A lysine on the first helix of the target, a GRAM domain-containing protein from Bacteroidota, stood out in this binding site. It offered an antibody Fv both a charged tip to pair with and a hydrocarbon stem to lie against.

Target: MSANIREKLEAEKIVKDEPAMWVDSASVMQNGRLILTSKHLVFMLNDAQNAAITIDLDTINAISNETVLVDSNIMSVTYLQYDNVKFSVLNYEDWEKAIEGQRIQPHI

Starting Fv: VH: QVQLQESGPGLVAPSQSLSITCTVSGFSLTSYDVNWVRQPPGKGLEWLGMIYEDGYADYNSALKSRLSISKDNSKSQVFLKMNSLHTDDTARYYCARQIGSYFDYWGQGTTVTVSS VL: DIVLTQSPASLSASVGETVTITCRASGNLFGQLAWYQQKQGKSPQLLVYYASTLEDGVPSRFSGSGSGTQYSLKINSLQPDDFGSYYCQHLNFDDPTFGGGTKLEIK

In silico complex, binder last:
């Protein structure tokens, strides 16, 4: 069995950890936590032992606010060119800034 | 010029401990995670554990009670120790550098035979 | 834990043929899958990472594809140097797991 995911997250240096909702393909909101480390964007369902979504920051192509209307906080993350996940977050601009701050140095 | 090289004891008796050193060059252990993988003769690859750049170690849950991974950043060395050896621990042992989610450079491996 | 199931376990093919090896996962990998080649007596070498990106120096006749739980490695125009074993592997916060391997023999 894998090690406790919380210990792994702490080893990667947690940058941000906040309540969020995953917006699945049926537009159903799944409550949990969105966690940013130096290497990953991770979504944990409440009470989960394992991550529901794990995205390598090096694979992220784009981050955008889903709606063009005022004060939207639905962060759309495009990764591996065409894959996409969406999160309802507390503040889109704070999340965009945090994620971009961690994506600066691709490994060679 | 990235290179990893394993050095181990070759032959070890059952119930003894195994110590293998991975010496790296061409990169810093403060910038990359290092993984240990073994391969029994004629069989597939088995992940043993890893050490993060900050020194946190993680282990294959089935082997965790017998494994210890540590490193010395200034010597560019990663250490694997396995206690209470069985003949089933006979394998070629590799260290590998992690980049992102994958292992881009592997050592040549060192063979350890556990036999009386 | 994620389980990776490779198929076939072994495969024989002639030089010039195209072969496809598959890797199925018990859960979504989010494209975090790699392919390794291991020639007899040598250490594994990375071929493909992030499901479809070729490592530098890997011939373009190799290609990876897939998403979610199903991934493939394709080798076009098989060369004598391509025989050996191939392993898929995933790594995220779960223990890294390797597929059981596929042995490719050239006839």
């Amino acid at each position: 069995m894998s090690a406790n995911i919380r210990e792994k997250l702490e080893a990667e240096k947690i940058v941000k950890d906040e309540p969020a909702m995953w917006v699945d393909s049926a537009s159903v909101m799944q409550n949990g936590r969105l966690i940013l480390t130096s290497k990953h964007l991770v979504f944990m369902l409440n009470d989960a032992q394992n991550a529901a979504i794990t995205i390598d920051l090096d694979t992220i192509n784009a981050i955008s606010n889903e709606t063009v209307l005022v004060d939207s906080n639905i962060m759309s993350v495009t990764y591996l060119q065409y894959d996409n996940v969406k999160f309802s977050v507390l503040n889109y601009e704070d999340w965009e800034k945090a994620i971009e701050g961690q994506r600066i140095q691709p490994h060679i | 010029q990235v290179q990893l090289q394993e050095s181990g004891p070759g032959l070890v008796a059952p119930s003894q401990s195994l110590s293998i050193t991975c010496t790296v060059s061409g990169f810093s252990l403060t910038s990359y995670d290092v993984n240990w993988v073994r391969q029994p003769p004629g069989k597939g690859l088995e992940w043993l554990g890893m050490i993060y750049e900050d020194g946190y170690a993680d282990y294959n849950s089935a082997l965790k009670s017998r494994l210890s991974i540590s490193k010395d950043n200034s010597k560019s060395q990663v250490f694997l120790k396995m206690n209470s050896l069985h003949t089933d621990d006979t394998a070629r042992y590799y260290c590998a550098r992690q980049i992102g989610s994958y292992f881009d450079y592997w050592g040549q491996g060192t063979t350890v035979t556990v036999s009386s | 834990d994620i389980v990776l199931t490779q198929s076939p376990a072994s495969l024989s093919a002639s030089v010039g043929e195209t072969v496809t090896i598959t890797c199925r996962a018990s859960g979504n990998l989010f494209g975090q899958l790699a392919w390794y080649q291991q020639k007899q007596g040598k250490s594994p070498q990375l071929l493909v990472y992030y499901a479809s990106t070729l490592e530098d120096g890997v011939p373009s006749r190799f290609s990876g594809s897939g998403s979610g739980t199903q991934y493939s490695l394709k080798i076009n125009s098989l060369q004598p140097d391509d025989f050996g074993s191939y392993y898929c592997q995933h790594l995220n916060f779960d223990d890294p797991t390797f597929g059981g391997g596929t042995k490719l023999e050239i006839k």

All structures and binding outcomes here were computational estimates, and none was measured. Residues were numbered sequentially along each chain, not by an antibody scheme.

That lysine, target K8, began in a salt bridge with heavy-chain D58. Light-chain F93 sat between the helix and the neighbouring strands, among target I5, K8, L9, E12, H40, V42 and T54.

Trial 1 combined heavy-chain S31D/I99E with light-chain G31K/Q32N. Originally, heavy-chain S31 grazed target H107 and I99 rested on target I108, while light-chain G31 grazed target L80 and Q32 hydrogen-bonded to the target T54 backbone. The binder bearing these substitutions was predicted to engage the target more tightly than the starting Fv, and became the working design. Light-chain K31 lay against target L80 and formed a salt bridge with target D83, N32 kept the backbone bond, and neither new heavy-chain residue held a steady contact. The added charge pair was a plausible contributor, but no substitution was tested alone.

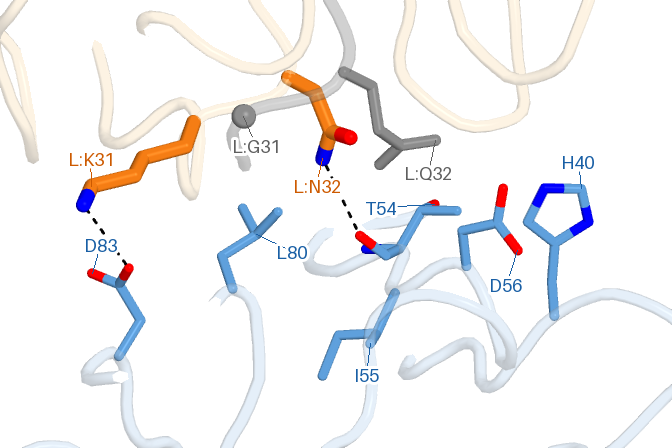
Light-chain G31K/Q32N near target T54, L80 and D83, with old side chains gray, new ones orange and target residues blue. In every panel, a dashed line is a polar contact in that particular model; the text goes by what most predictions agree on, which may be fewer bonds.

Trial 2 made heavy-chain D54N in CDR-H2, where the aspartate had only brushed target A11. Scored against the target, the variant showed a predicted gain in affinity and was carried forward. The asparagine settled against A11, and heavy-chain Y56 gained a hydrogen bond to target N4. Removing a negative charge beside a glutamate-rich helix probably eased the approach.

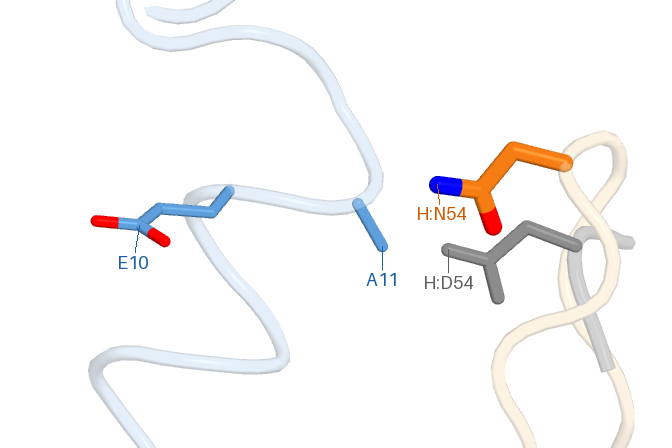
Heavy-chain D54N beside target E10 and A11.

Trial 3 introduced heavy-chain D58W, replacing the aspartate that leaned on target K8 and paired with its charge. Versus the working design, it was predicted to bind worse. Tryptophan contacted target N4, E7 and K8, but the salt bridge to K8 disappeared, as did the bond from heavy-chain Y56 to target N4. Broader contact apparently could not repay those polar interactions.

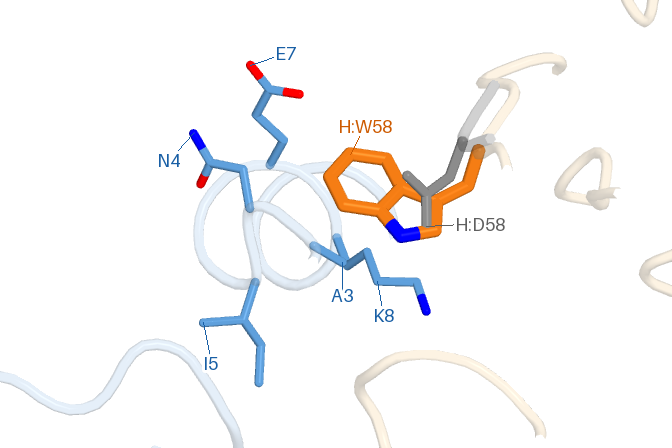
Heavy-chain D58W beside target N4, E7 and K8.

Trial 4 tested heavy-chain N54Y, at the asparagine resting on target A11. This binder was expected to engage the target far less tightly than the working design. Tyrosine reached target A11 and E12, while heavy-chain Y56 lost contact with target N4 and K8. The large ring may have disturbed how the loop sat on the helix.

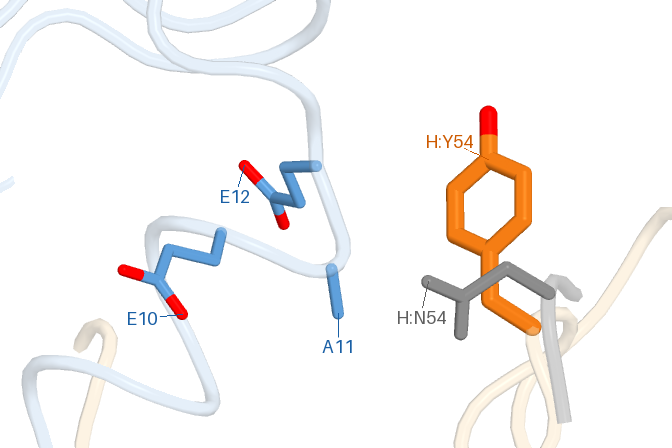
Heavy-chain N54Y near target E10, A11 and E12.

Trial 5 joined heavy-chain D58Y to light-chain F30L/Y50L/F93V. Heavy-chain D58 had paired with target K8. Light-chain F30 had touched target W22, I53 and V85, Y50 had met target D56, T59 and L80, and F93 had filled the pocket between helix and strands. The variant showed a large loss in computed affinity. No reliable binding arrangement emerged. Losing three aromatic rings and a charge pair plausibly removed too much support, though their shares could not be separated.

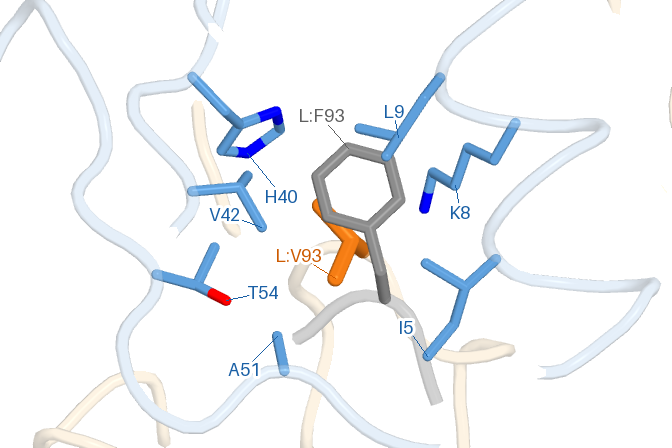
Light-chain F93V with target I5, L9, H40 and V42.

Trial 6 made heavy-chain D31E in CDR-H1, where the aspartate had skimmed target K39 and I108. Versus the working design, it was predicted to bind about equally well, and D31 stayed. Glutamate likewise scarcely reached K39, suggesting a peripheral position where either acid served.

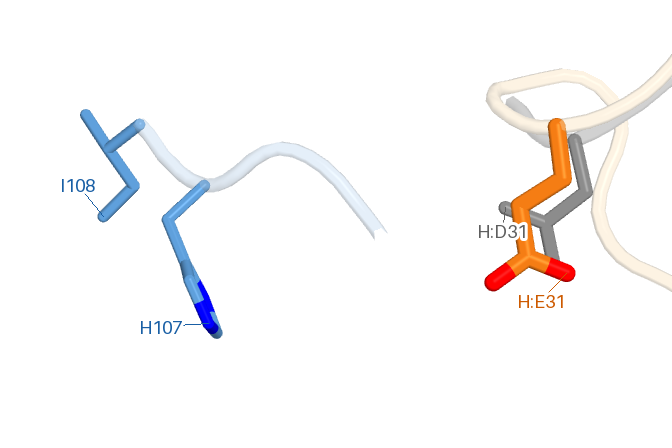
Heavy-chain D31E near target H107 and I108.

Trial 7 placed light-chain F93W in CDR-L3, where phenylalanine had occupied the pocket and hydrogen-bonded through its backbone to target K8. The modelled binder engaged the target less tightly than the working design. Tryptophan touched the same residues and hydrogen-bonded to target T54, but the Fv shifted, the backbone bond vanished, and heavy-chain Y56 and D58 no longer lay against K8. The pocket seemed to accept a larger ring only at a cost to surrounding contacts.

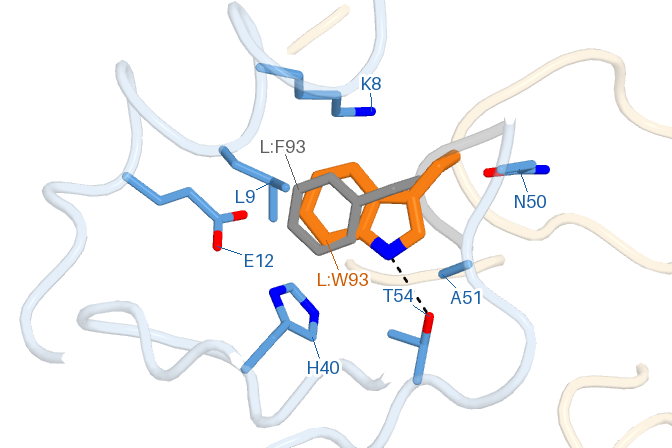
Light-chain F93W among target K8, L9, H40 and T54.

Trial 8 introduced heavy-chain G100R in CDR-H3, where glycine had hardly reached target D56. The variant showed essentially no change in predicted affinity and was not kept. Arginine lay against D56 and formed a salt bridge with target D58. The cost of desolvating and ordering a long side chain may have cancelled the benefit.

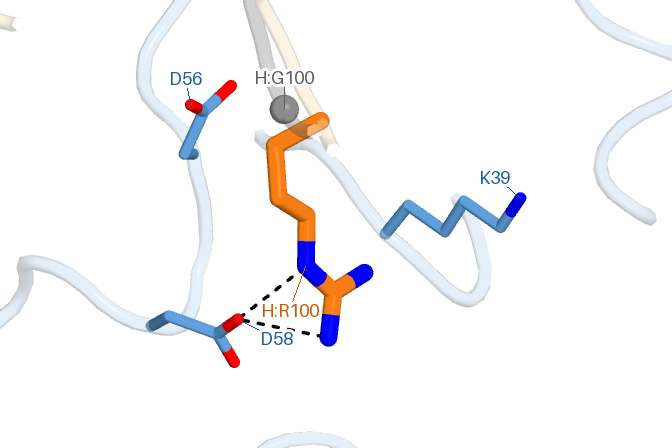
Heavy-chain G100R near target K39, D56 and D58.

Trial 9 made light-chain F93A, at the ring surrounded by target I5, L9, H40, V42 and their neighbours. Versus the working design, it was predicted to bind far worse. The complex could not be modelled with confidence. Alanine presumably left the largely hydrophobic pocket empty, and together with the tryptophan result this suggested a cavity sized for phenylalanine.

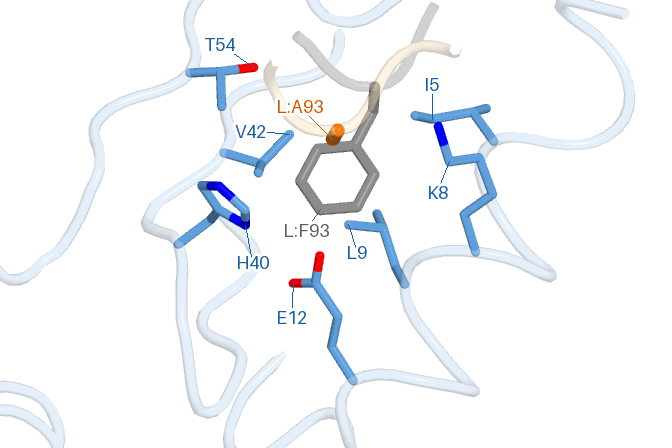
Light-chain F93A with target I5, L9, H40 and V42.

Trial 10 combined heavy-chain Y52S/S101Y with light-chain Y50T/N92D. Heavy-chain Y52 had rested on target K8 and A11, and S101 had grazed target D56. Light-chain Y50 had hydrogen-bonded to target D56 while touching T59 and L80, and light-chain N92 had contacted target T54. This binder was expected to engage the target far less tightly than the working design. Its placement was too uncertain to read contacts from. Lost tyrosine packing or an added acid near target D56 were possible causes, neither isolated.

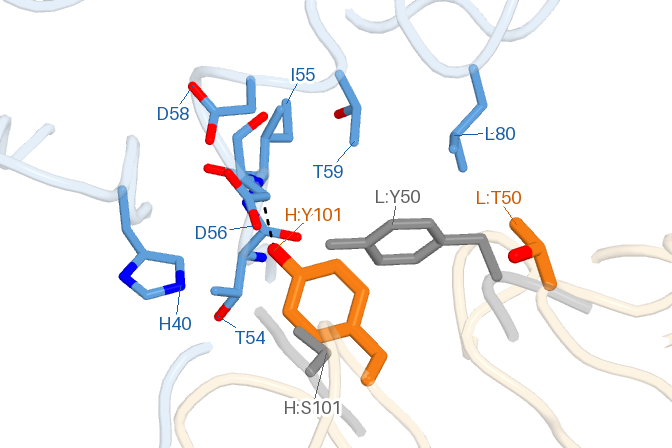
Heavy-chain S101Y and light-chain Y50T with target D56, T59 and L80.

Trial 11 tested light-chain N32R in CDR-L1, replacing the asparagine bonded to the target T54 backbone. The variant showed a large loss in predicted affinity. Arginine touched T54 and formed a salt bridge with target D56, but the backbone bond was gone and light-chain F30 left target V85. Since glutamine and asparagine had both made that bond, a neutral amide probably fitted here better than a long cation.

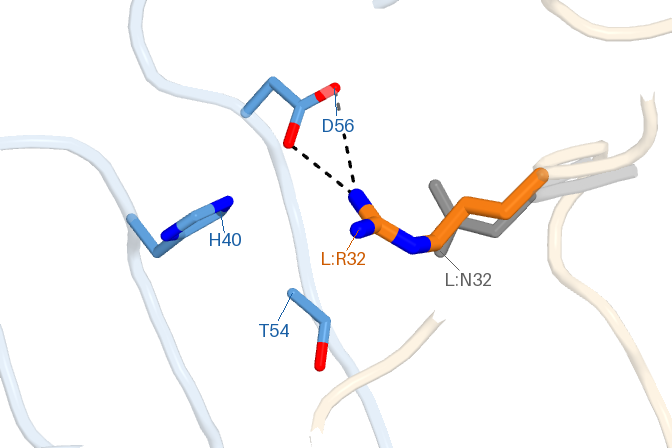
Light-chain N32R beside target H40, T54 and D56.

Trial 12 joined heavy-chain D58R to light-chain N32R/D94G/D95T. Heavy-chain D58 and light-chain D95 had both formed salt bridges with target K8, while light-chain N32 and D94 had hydrogen-bonded to target T54 and N50, respectively. Versus the working design, the combination was predicted to bind far worse. No dependable structure resulted. Replacing both acidic partners of K8, one with a like charge, was probably unfavorable, but N32R alone had already produced a large predicted loss.

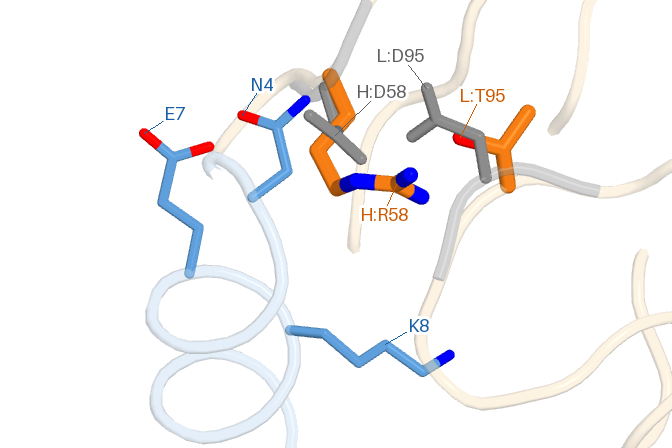
Heavy-chain D58R and light-chain D95T with target N4, E7 and K8.

Trial 13 made heavy-chain G100Y, at the glycine just within reach of target D56. The modelled binder engaged the target less tightly than the working design. Tyrosine contacted target K39, D56 and D58, and light-chain F93 lost its backbone bond to target K8. Unlike arginine, the ring covered charged groups without supplying a countercharge, which may have made the difference.

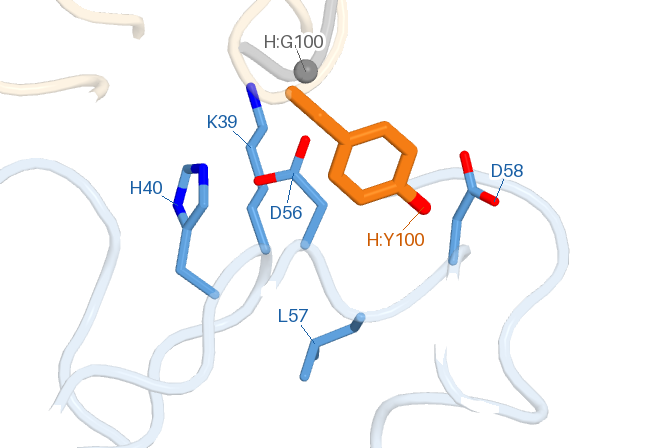
Heavy-chain G100Y near target K39, D56 and D58.

Trial 14 introduced heavy-chain Y52W, where tyrosine had lain against target K8 and A11. The variant showed a large loss in computed affinity. Tryptophan kept both contacts and added target E12, so the contacts alone did not explain the result. Crowding against the helix was one possibility.

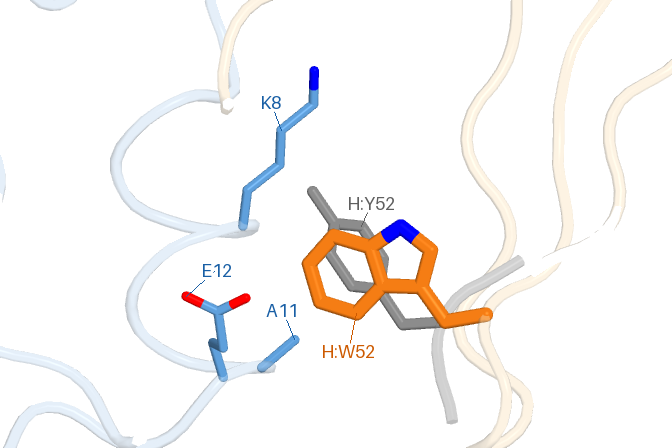
Heavy-chain Y52W beside target K8, A11 and E12.

Trial 15 tested heavy-chain Y52L, replacing the same tyrosine on target K8 and A11. Versus the working design, it was predicted to bind better, and it was kept. Leucine touched only K8, but heavy-chain N54 gained a hydrogen bond to the target A11 backbone, and the light-chain F93 backbone gained one to target T54. A moderately smaller hydrophobic side chain may have let its neighbours settle more closely.

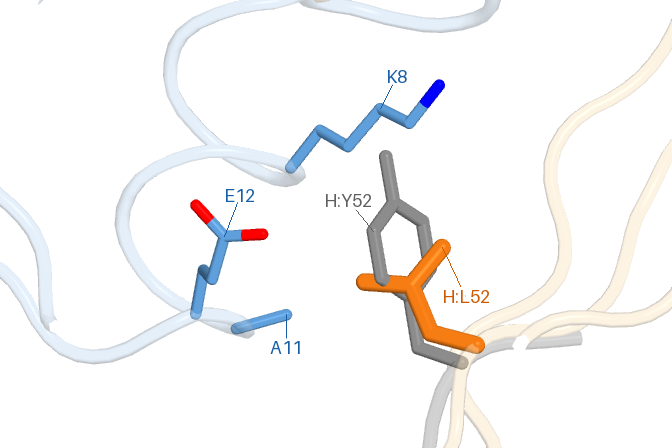
Heavy-chain Y52L beside target K8, A11 and E12.

The best design overall carried heavy-chain S31D/Y52L/D54N/I99E and light-chain G31K/Q32N. It was predicted to bind far better than the starting Fv, with a confidently modelled interface.

Final Fv: VH: QVQLQESGPGLVAPSQSLSITCTVSGFSLTDYDVNWVRQPPGKGLEWLGMILENGYADYNSALKSRLSISKDNSKSQVFLKMNSLHTDDTARYYCARQEGSYFDYWGQGTTVTVSS VL: DIVLTQSPASLSASVGETVTITCRASGNLFKNLAWYQQKQGKSPQLLVYYASTLEDGVPSRFSGSGSGTQYSLKINSLQPDDFGSYYCQHLNFDDPTFGGGTKLEIK

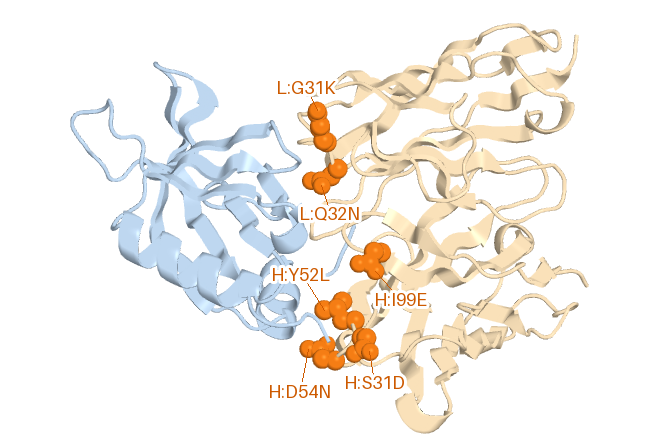
The whole final complex, with the target pale blue, the binder pale orange and side chains that differed from the start as orange spheres.

Taken together, the predictions favored phenylalanine at light-chain 93 to fill the pocket, and aspartate at heavy-chain 58 to pair with target K8. Along the helix, they favored medium-sized leucine at heavy-chain 52 and neutral asparagine at heavy-chain 54. Against the strands, they favored an amide at light-chain 32 for the target T54 backbone. The best design also held light-chain K31 opposite target D83 and kept aromatic light-chain F30 and Y50, though none of these was tested alone.

The predictions disfavored enlarging or emptying the pocket position, tryptophan at heavy-chain 52 or 58, tyrosine at heavy-chain 54 or 100, and arginine at light-chain 32. Extra contact or a new salt bridge did not by itself raise predicted affinity, and side chains that fitted the space and preserved the surrounding polar bonds generally fared best.